# A nanobody against ribosomal protein bS6

The starting design was a nanobody modelled against bS6, a protein of the small ribosomal subunit from Actinomycetota. It lay with its CDR3 across the target's strands and a neighbouring loop, while CDR1 reached toward the target's C-terminal end. All structures and outcomes described here were computed, and none was confirmed by experiment.

Target sequence: MRNYELVVIFDPTLEEEALEKELSKITSLIEKEKCIVSNVDKWGIRRLAYPIKKQESGYYVVIYFEGNKDIISELDRINKINDKILRHLIVKSDES

Starting nanobody: EVQLVESGGGLVQAGGSLRLSCVASGIRLKYYDMAWYRQPPGNERDWVATIKGDSTDYADSVKGRFTVSRDNAKNTLYLQMNSLEPEDTATYYCWDDFLQIWGQGTLVTVSS

The predicted pose of the binder on its target:
Amino acid sequence: MRNYELVVIFDPTLEEEALEKELSKITSLIEKEKCIVSNVDKWGIRRLAYPIKKQESGYYVVIYFEGNKDIISELDRINKINDKILRHLIVKSDES
Amino acid sequence: EVQLVESGGGLVQAGGSLRLSCVASGIRLKYYDMAWYRQPPGNERDWVATIKGDSTDYADSVKGRFTVSRDNAKNTLYLQMNSLEPEDTATYYCWDDFLQIWGQGTLVTVSS
């Protein structure tokens, strides 16, 4: 298992309850696959230098987790089809 | 907190060279598409160069003279600028495209 960061930019119009629901979907999937969520860091609303999906801002969250190749593929798949996510990126967070 | 901090700017004679650095903190820059932009005095910010993984691309005005690279061990993005011209005078900015964040900029002045 390796350390990863999932950087997600959400639709800024989500109410807090809807945002927590979307975050719970992601963290529950990670844990269901026997992986470990280390931290969820909410950066909050930030203005975008250029629009994404017609939004001028986005809600930034970084999810730190330990995972494997299988959970990475599944996270990438589900986040690509989620209309509430403007963009996402999964990167390795520990040593090079 | 994620930060991009540029350095290496200064005054240089036309025909000279400079190397700019952009040190990233809070992210592993190797995983992000990064770019250099520049803002000439009184003008808009213009794209200069992009690095995506090992692939690089350049604005026509700098192609062949500038080289973007990175040192992942130092978490640093570089812009090597050769054969500098007065038209290259600008504040140079480091940019992370995914996070949409800028550095504070470093001033390059090319005198004739």

Numbering runs sequentially along each chain and follows no antibody scheme. In CDR3, Phe98 rested on the target's Val7, Arg87, His88 and Leu89, and Leu99 on its Trp43 and Tyr60. Binder Trp95, Asp97 and Gln100 gathered around the target loop that carries Tyr50. In CDR1, Arg28 met the target's Ser96, Tyr31 its Val91 and Lys92, and Tyr32 its Leu89. Framework Val2 also lay against target Trp43.

## CDR3 on the strands and the Tyr50 loop

The first mutant combined Asp97Glu and Phe98Gly, and it scored far below the starting design. Asp97 had hydrogen-bonded to target Tyr50, and both binder residues had made backbone hydrogen bonds to target Arg87. The mutant could not be placed reliably. Removing the phenyl ring from a largely hydrophobic patch was a plausible cause, but the two edits were not separated here.

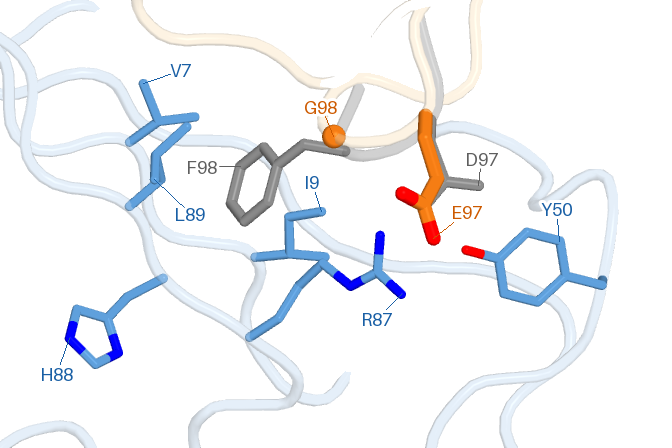
Asp97Glu and Phe98Gly laid onto the earlier pose near target Val7, Tyr50, Arg87 and Leu89, with old side chains gray, new ones orange and target residues blue. The close-ups each come from a single predicted structure, whose polar contacts are dashed; the text follows the consensus of the predictions, so the two can differ.

With Phe98Tyr alone, predicted affinity was much lower. Tyrosine keeps the ring that had covered target Val7 and Leu89 and adds only a hydroxyl, yet the docking became uncertain. The site may have lacked room for that group, or a polar partner to compensate for burying it.

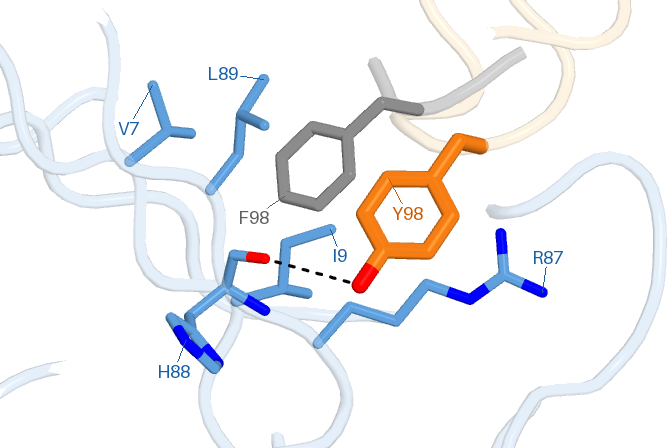
Phe98Tyr among target Val7, Ile9, Arg87, His88 and Leu89.

Asp97Gly was strongly disfavored by the calculation, and no dependable binding mode emerged. Glycine cannot replace the carboxylate's hydrogen bond to target Tyr50. Its flexibility may also have loosened the stretch of backbone that had bonded to target Arg87.

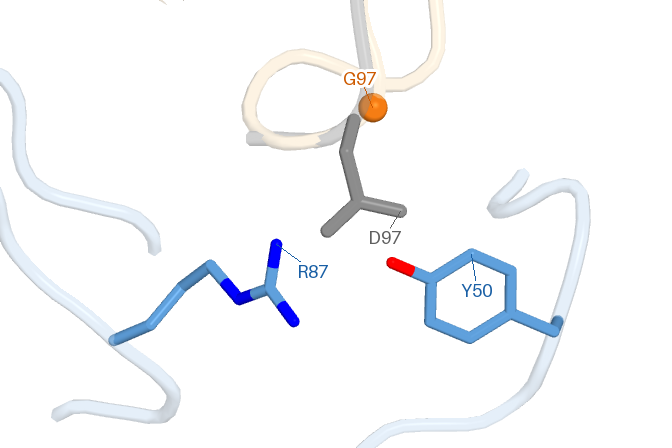
Asp97Gly beside target Tyr50 and Arg87.

The modelled interface deteriorated sharply with Gln100Leu. The CDR3 glutamine had lain along target Leu48, Ala49 and Tyr50, hydrogen-bonding to the backbone of the latter two. Leucine is similar in bulk but cannot make those bonds, which probably explains why the mutant had no well-defined position.

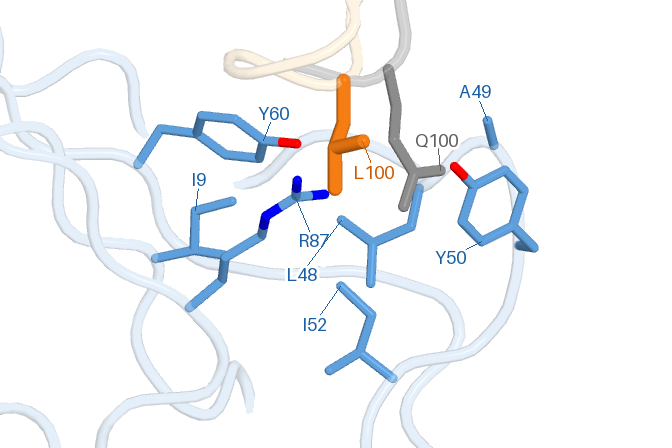
Gln100Leu near target Leu48, Ala49, Tyr50 and Ile52.

Phe98Thr scored far below the running best, which was still the starting design, and its placement was unreliable. A short, branched, partly polar side chain presumably could not span the surface from target Val7 to Leu89 as the phenyl ring had.

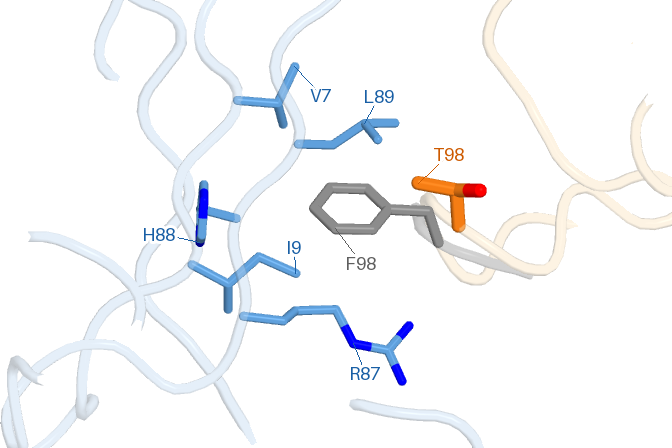
Phe98Thr laid onto the earlier pose, with target Val7, Ile9, Arg87, His88 and Leu89.

The pair Asp97Tyr and Phe98Gln gave a much lower predicted affinity. A bulky ring replaced the carboxylate that had bonded to target Tyr50, and a polar amide replaced the ring on the strands. Either could have been responsible, and the model offered no trustworthy complex to distinguish them.

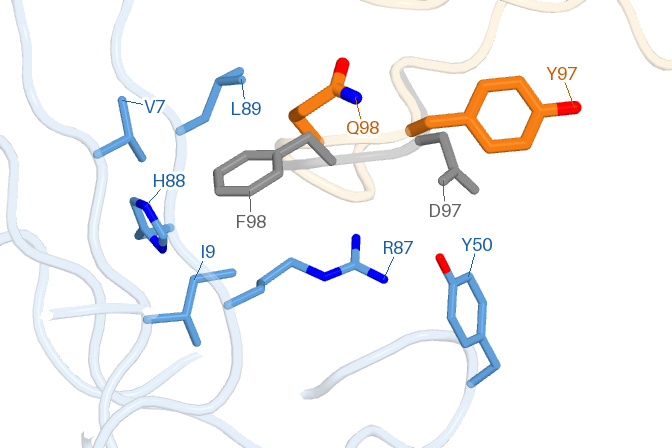
Asp97Tyr and Phe98Gln laid onto the earlier pose near target Val7, Tyr50, Arg87 and Leu89.

Asp97Pro was disfavored, though less severely than the preceding mutants. Here too the docking was uncertain. Proline has no group to bond with target Tyr50, and it constrains the main chain where the binder had met target Arg87, so either change could have mattered. The starting design remained the running best.

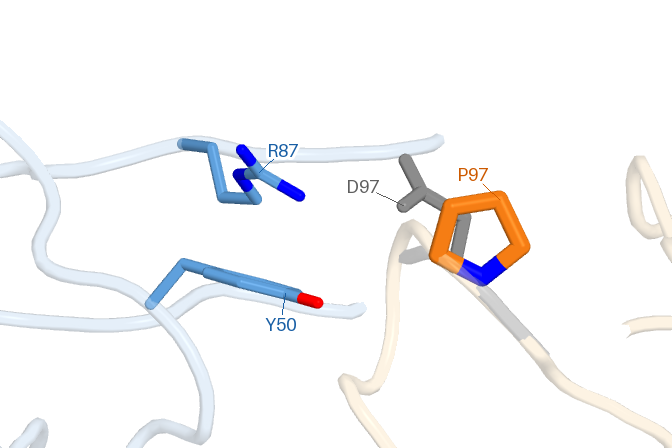
Asp97Pro with target Tyr50 and Arg87.

## CDR1 and CDR3 on either side of the strands

Lys30Glu improved the modelled interface and became the running best. Neither the lysine nor the glutamate at this CDR1 position held a persistent contact with the target, so the contacts did not explain the gain. The charge reversal may have acted indirectly, perhaps through the conformation of the loop.

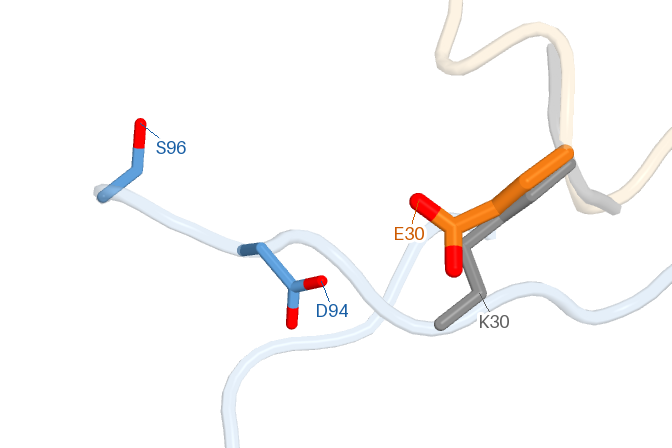
Lys30Glu with target Asp94 and Ser96.

On that background, Tyr32Arg with Asp97Tyr scored far below the running best. Tyr32 had leaned on target Leu89, a hydrophobic partner poorly suited to a charged group, while Asp97 had supplied the hydrogen bond to target Tyr50. With both changed and no reliable pose, the loss could not be assigned to either edit.

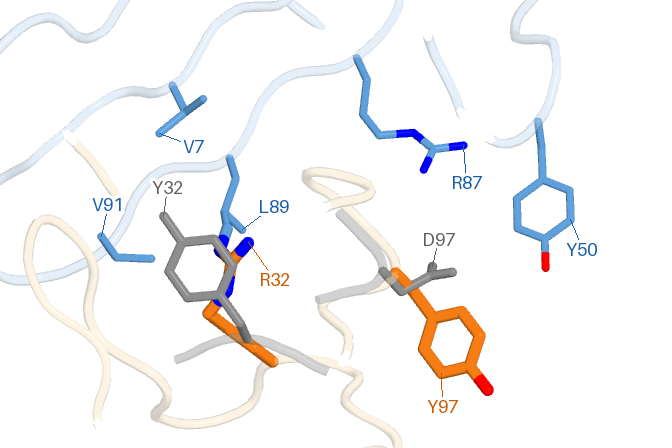
Tyr32Arg and Asp97Tyr near target Val7, Tyr50, Arg87, Leu89 and Val91.

Gln100Arg together with Ile101Leu was heavily disfavored, leaving the complex poorly defined. Binder Ile101 had only grazed target Arg46, whereas Gln100 had bonded to the backbone of target Ala49 and Tyr50. Arginine is longer and can donate hydrogen bonds but not accept them, making it the likelier culprit, although the leucine was never tested alone.

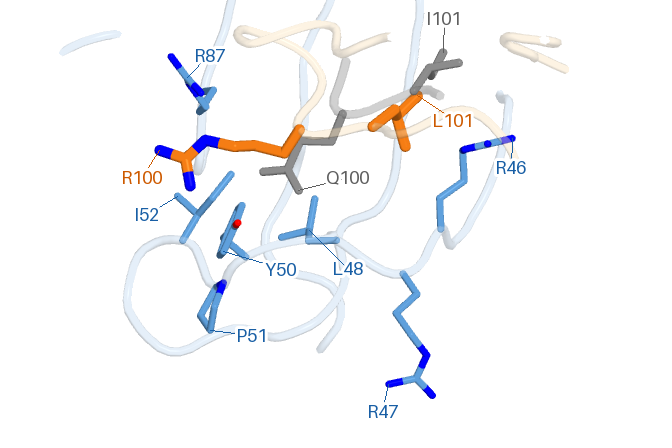
Gln100Arg and Ile101Leu near target Arg46, Leu48, Tyr50 and Ile52.

Predicted affinity was higher for Tyr31Gly combined with Asp97Glu, and both edits were carried forward. In the running best, Tyr31 had rested on target Val91 and Lys92 and hydrogen-bonded to target Asp94. Glycine gave up those interactions and merely brushed target Leu89 and Val91. Glu97 preserved the hydrogen bond to target Tyr50 and the backbone bond to target Arg87, while binder Phe98 gained a contact with target Ile9.

Removing the tyrosine may have let the binder settle differently, or the longer acid may have allowed CDR3 to shift. Neither edit could take the credit alone. Since glutamate was compatible with this interface, however, Phe98Gly became the more likely cause of the first mutant's drop.

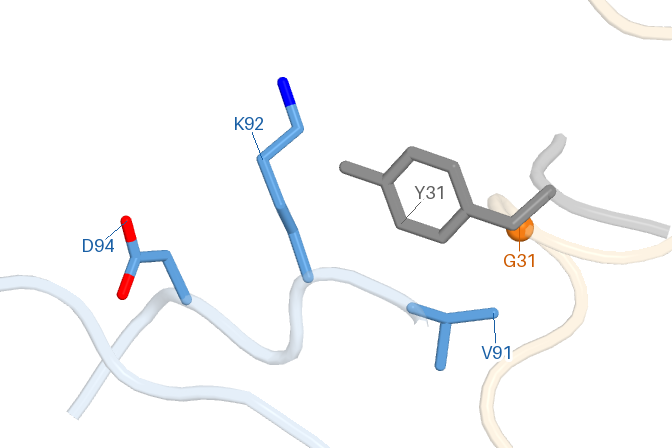
Tyr31Gly beside target Val91, Lys92 and Asp94.

Arg28Pro was favored by the calculation and joined the running best. By then the CDR1 arginine had been lying against target Ser93 and hydrogen-bonding to the backbone of target Asp94. Proline sat instead against Glu5 and Val91 on the target's strands. A compact nonpolar ring on an ordered surface may have been worth more than a flexible side chain bonded to the tail, and proline may also have stiffened CDR1.

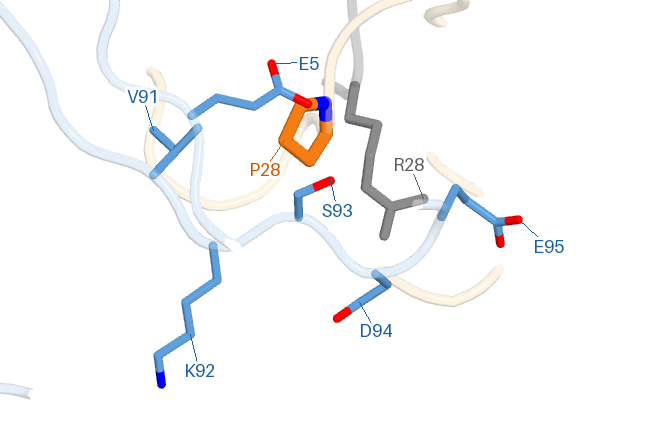
Arg28Pro with target Glu5, Val91, Ser93 and Asp94.

## The CDR3 edge near Arg46

Ile101Pro scored far below the new running best and could not be docked with confidence. The isoleucine's glancing contact with target Arg46 seemed too small to account for this. More probably, proline's restricted backbone and missing amide hydrogen disturbed CDR3 immediately next to Gln100.

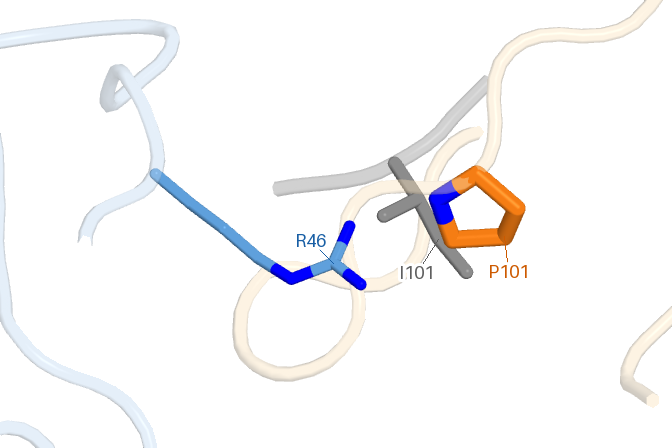
Ile101Pro beside target Arg46.

## The patch around Val7 and Leu89

With Tyr32Leu, the modelled interface deteriorated greatly. Binder Tyr32 now covered both Leu89 and Val91 of the target, and the leucine mutant had no convincing placement. Hydrophobicity alone was apparently insufficient, and the reach or flat face of the ring may have been needed.

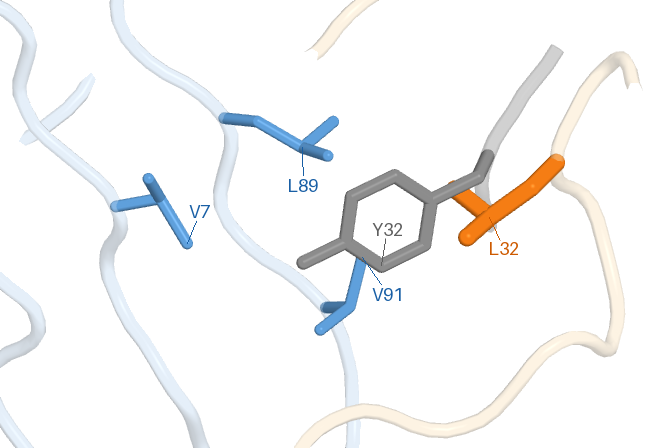
Tyr32Leu facing target Val7, Leu89 and Val91.

Predicted affinity was also much lower for Tyr32Trp. This mutant did yield a pose, in which tryptophan kept the contacts with target Leu89 and Val91 and added one with target Val7. Binder Pro28, however, lost its contact with target Val91. The larger ring may have displaced CDR1, so an added contact at one position did not mean a better overall fit.

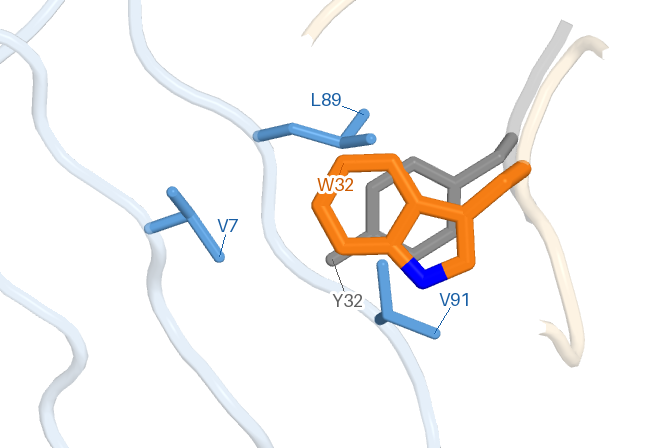
Tyr32Trp facing target Val7, Leu89 and Val91.

## The CDR3 anchors on loop and strands

Gln100Leu, tried on the updated running best, was again strongly disfavored, with an uncertain pose. Glutamine had still been bonding to the backbone of target Ala49 and Tyr50. The edits accumulated elsewhere evidently did not make that amide dispensable.

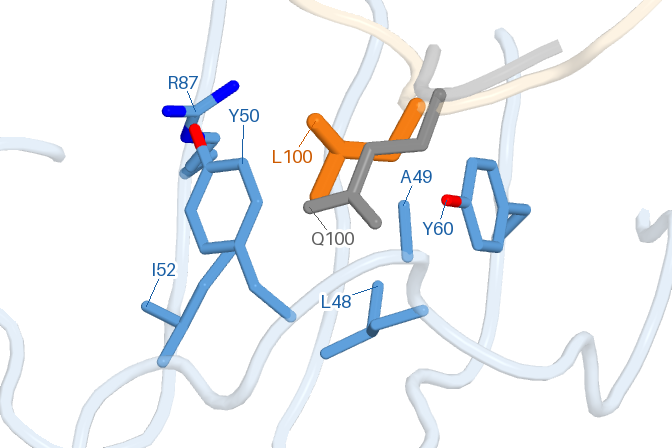
Gln100Leu with target Leu48, Ala49, Tyr50 and Tyr60.

Phe98Asn scored far below the running best and gave no reliable complex. The phenyl ring had by now been contacting target Val7, Ile9, Arg87, His88 and Leu89. A small polar amide would be expected to leave much of that surface uncovered, in keeping with the other substitutions at this position.

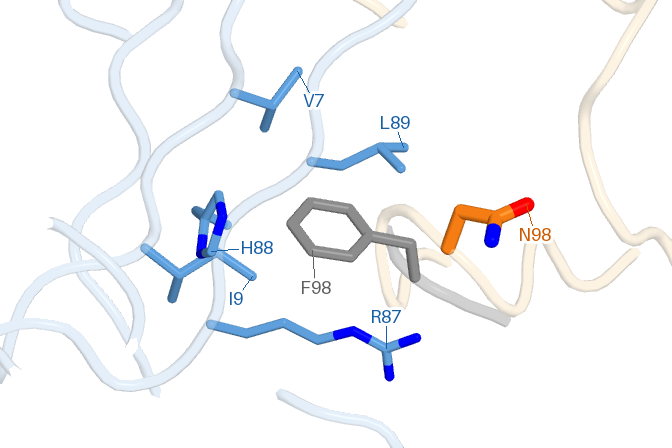
Phe98Asn among target Val7, Ile9, Arg87, His88 and Leu89.

## The whole interface

The best design overall carried Arg28Pro, Lys30Glu, Tyr31Gly and Asp97Glu. It scored far above the start, and its interface was predicted with confidence.

Final nanobody: EVQLVESGGGLVQAGGSLRLSCVASGIPLEGYDMAWYRQPPGNERDWVATIKGDSTDYADSVKGRFTVSRDNAKNTLYLQMNSLEPEDTATYYCWDEFLQIWGQGTLVTVSS

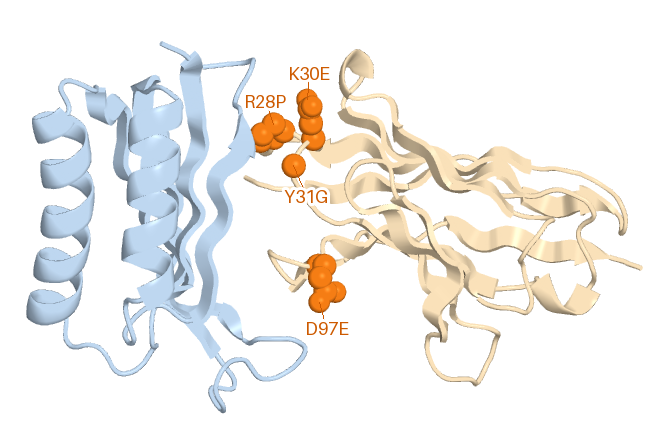
The final complex, with the target pale blue, the binder pale orange and the side chains that differ from the start as orange spheres.

The predictions favored a binder anchored through CDR3. Position 98 needed phenylalanine over the target's Val7, Ile9 and Leu89, with a backbone bond to its Arg87. Position 97 suited an acid, aspartate or glutamate, that could hydrogen-bond to target Tyr50, and position 100 suited glutamine, whose amide bonded to the backbone of the same target loop. Binder Val2, Trp95 and Leu99 supplied further hydrophobic contacts but were never varied.

In CDR1, the calculation preferred tyrosine at 32 and proline at 28, both against target Val91. Glycine at 31 was favored only as part of a pair. Glutamate at 30 was favored for reasons that remained unclear, especially as it ended up near the like-charged target Asp94.

The changes to avoid, as modelled, were a smaller or more polar side chain at binder position 98, even tyrosine, and loss of the acid at 97 or the amide at 100. Proline at 101 and either leucine or tryptophan at 32 were also strongly disfavored.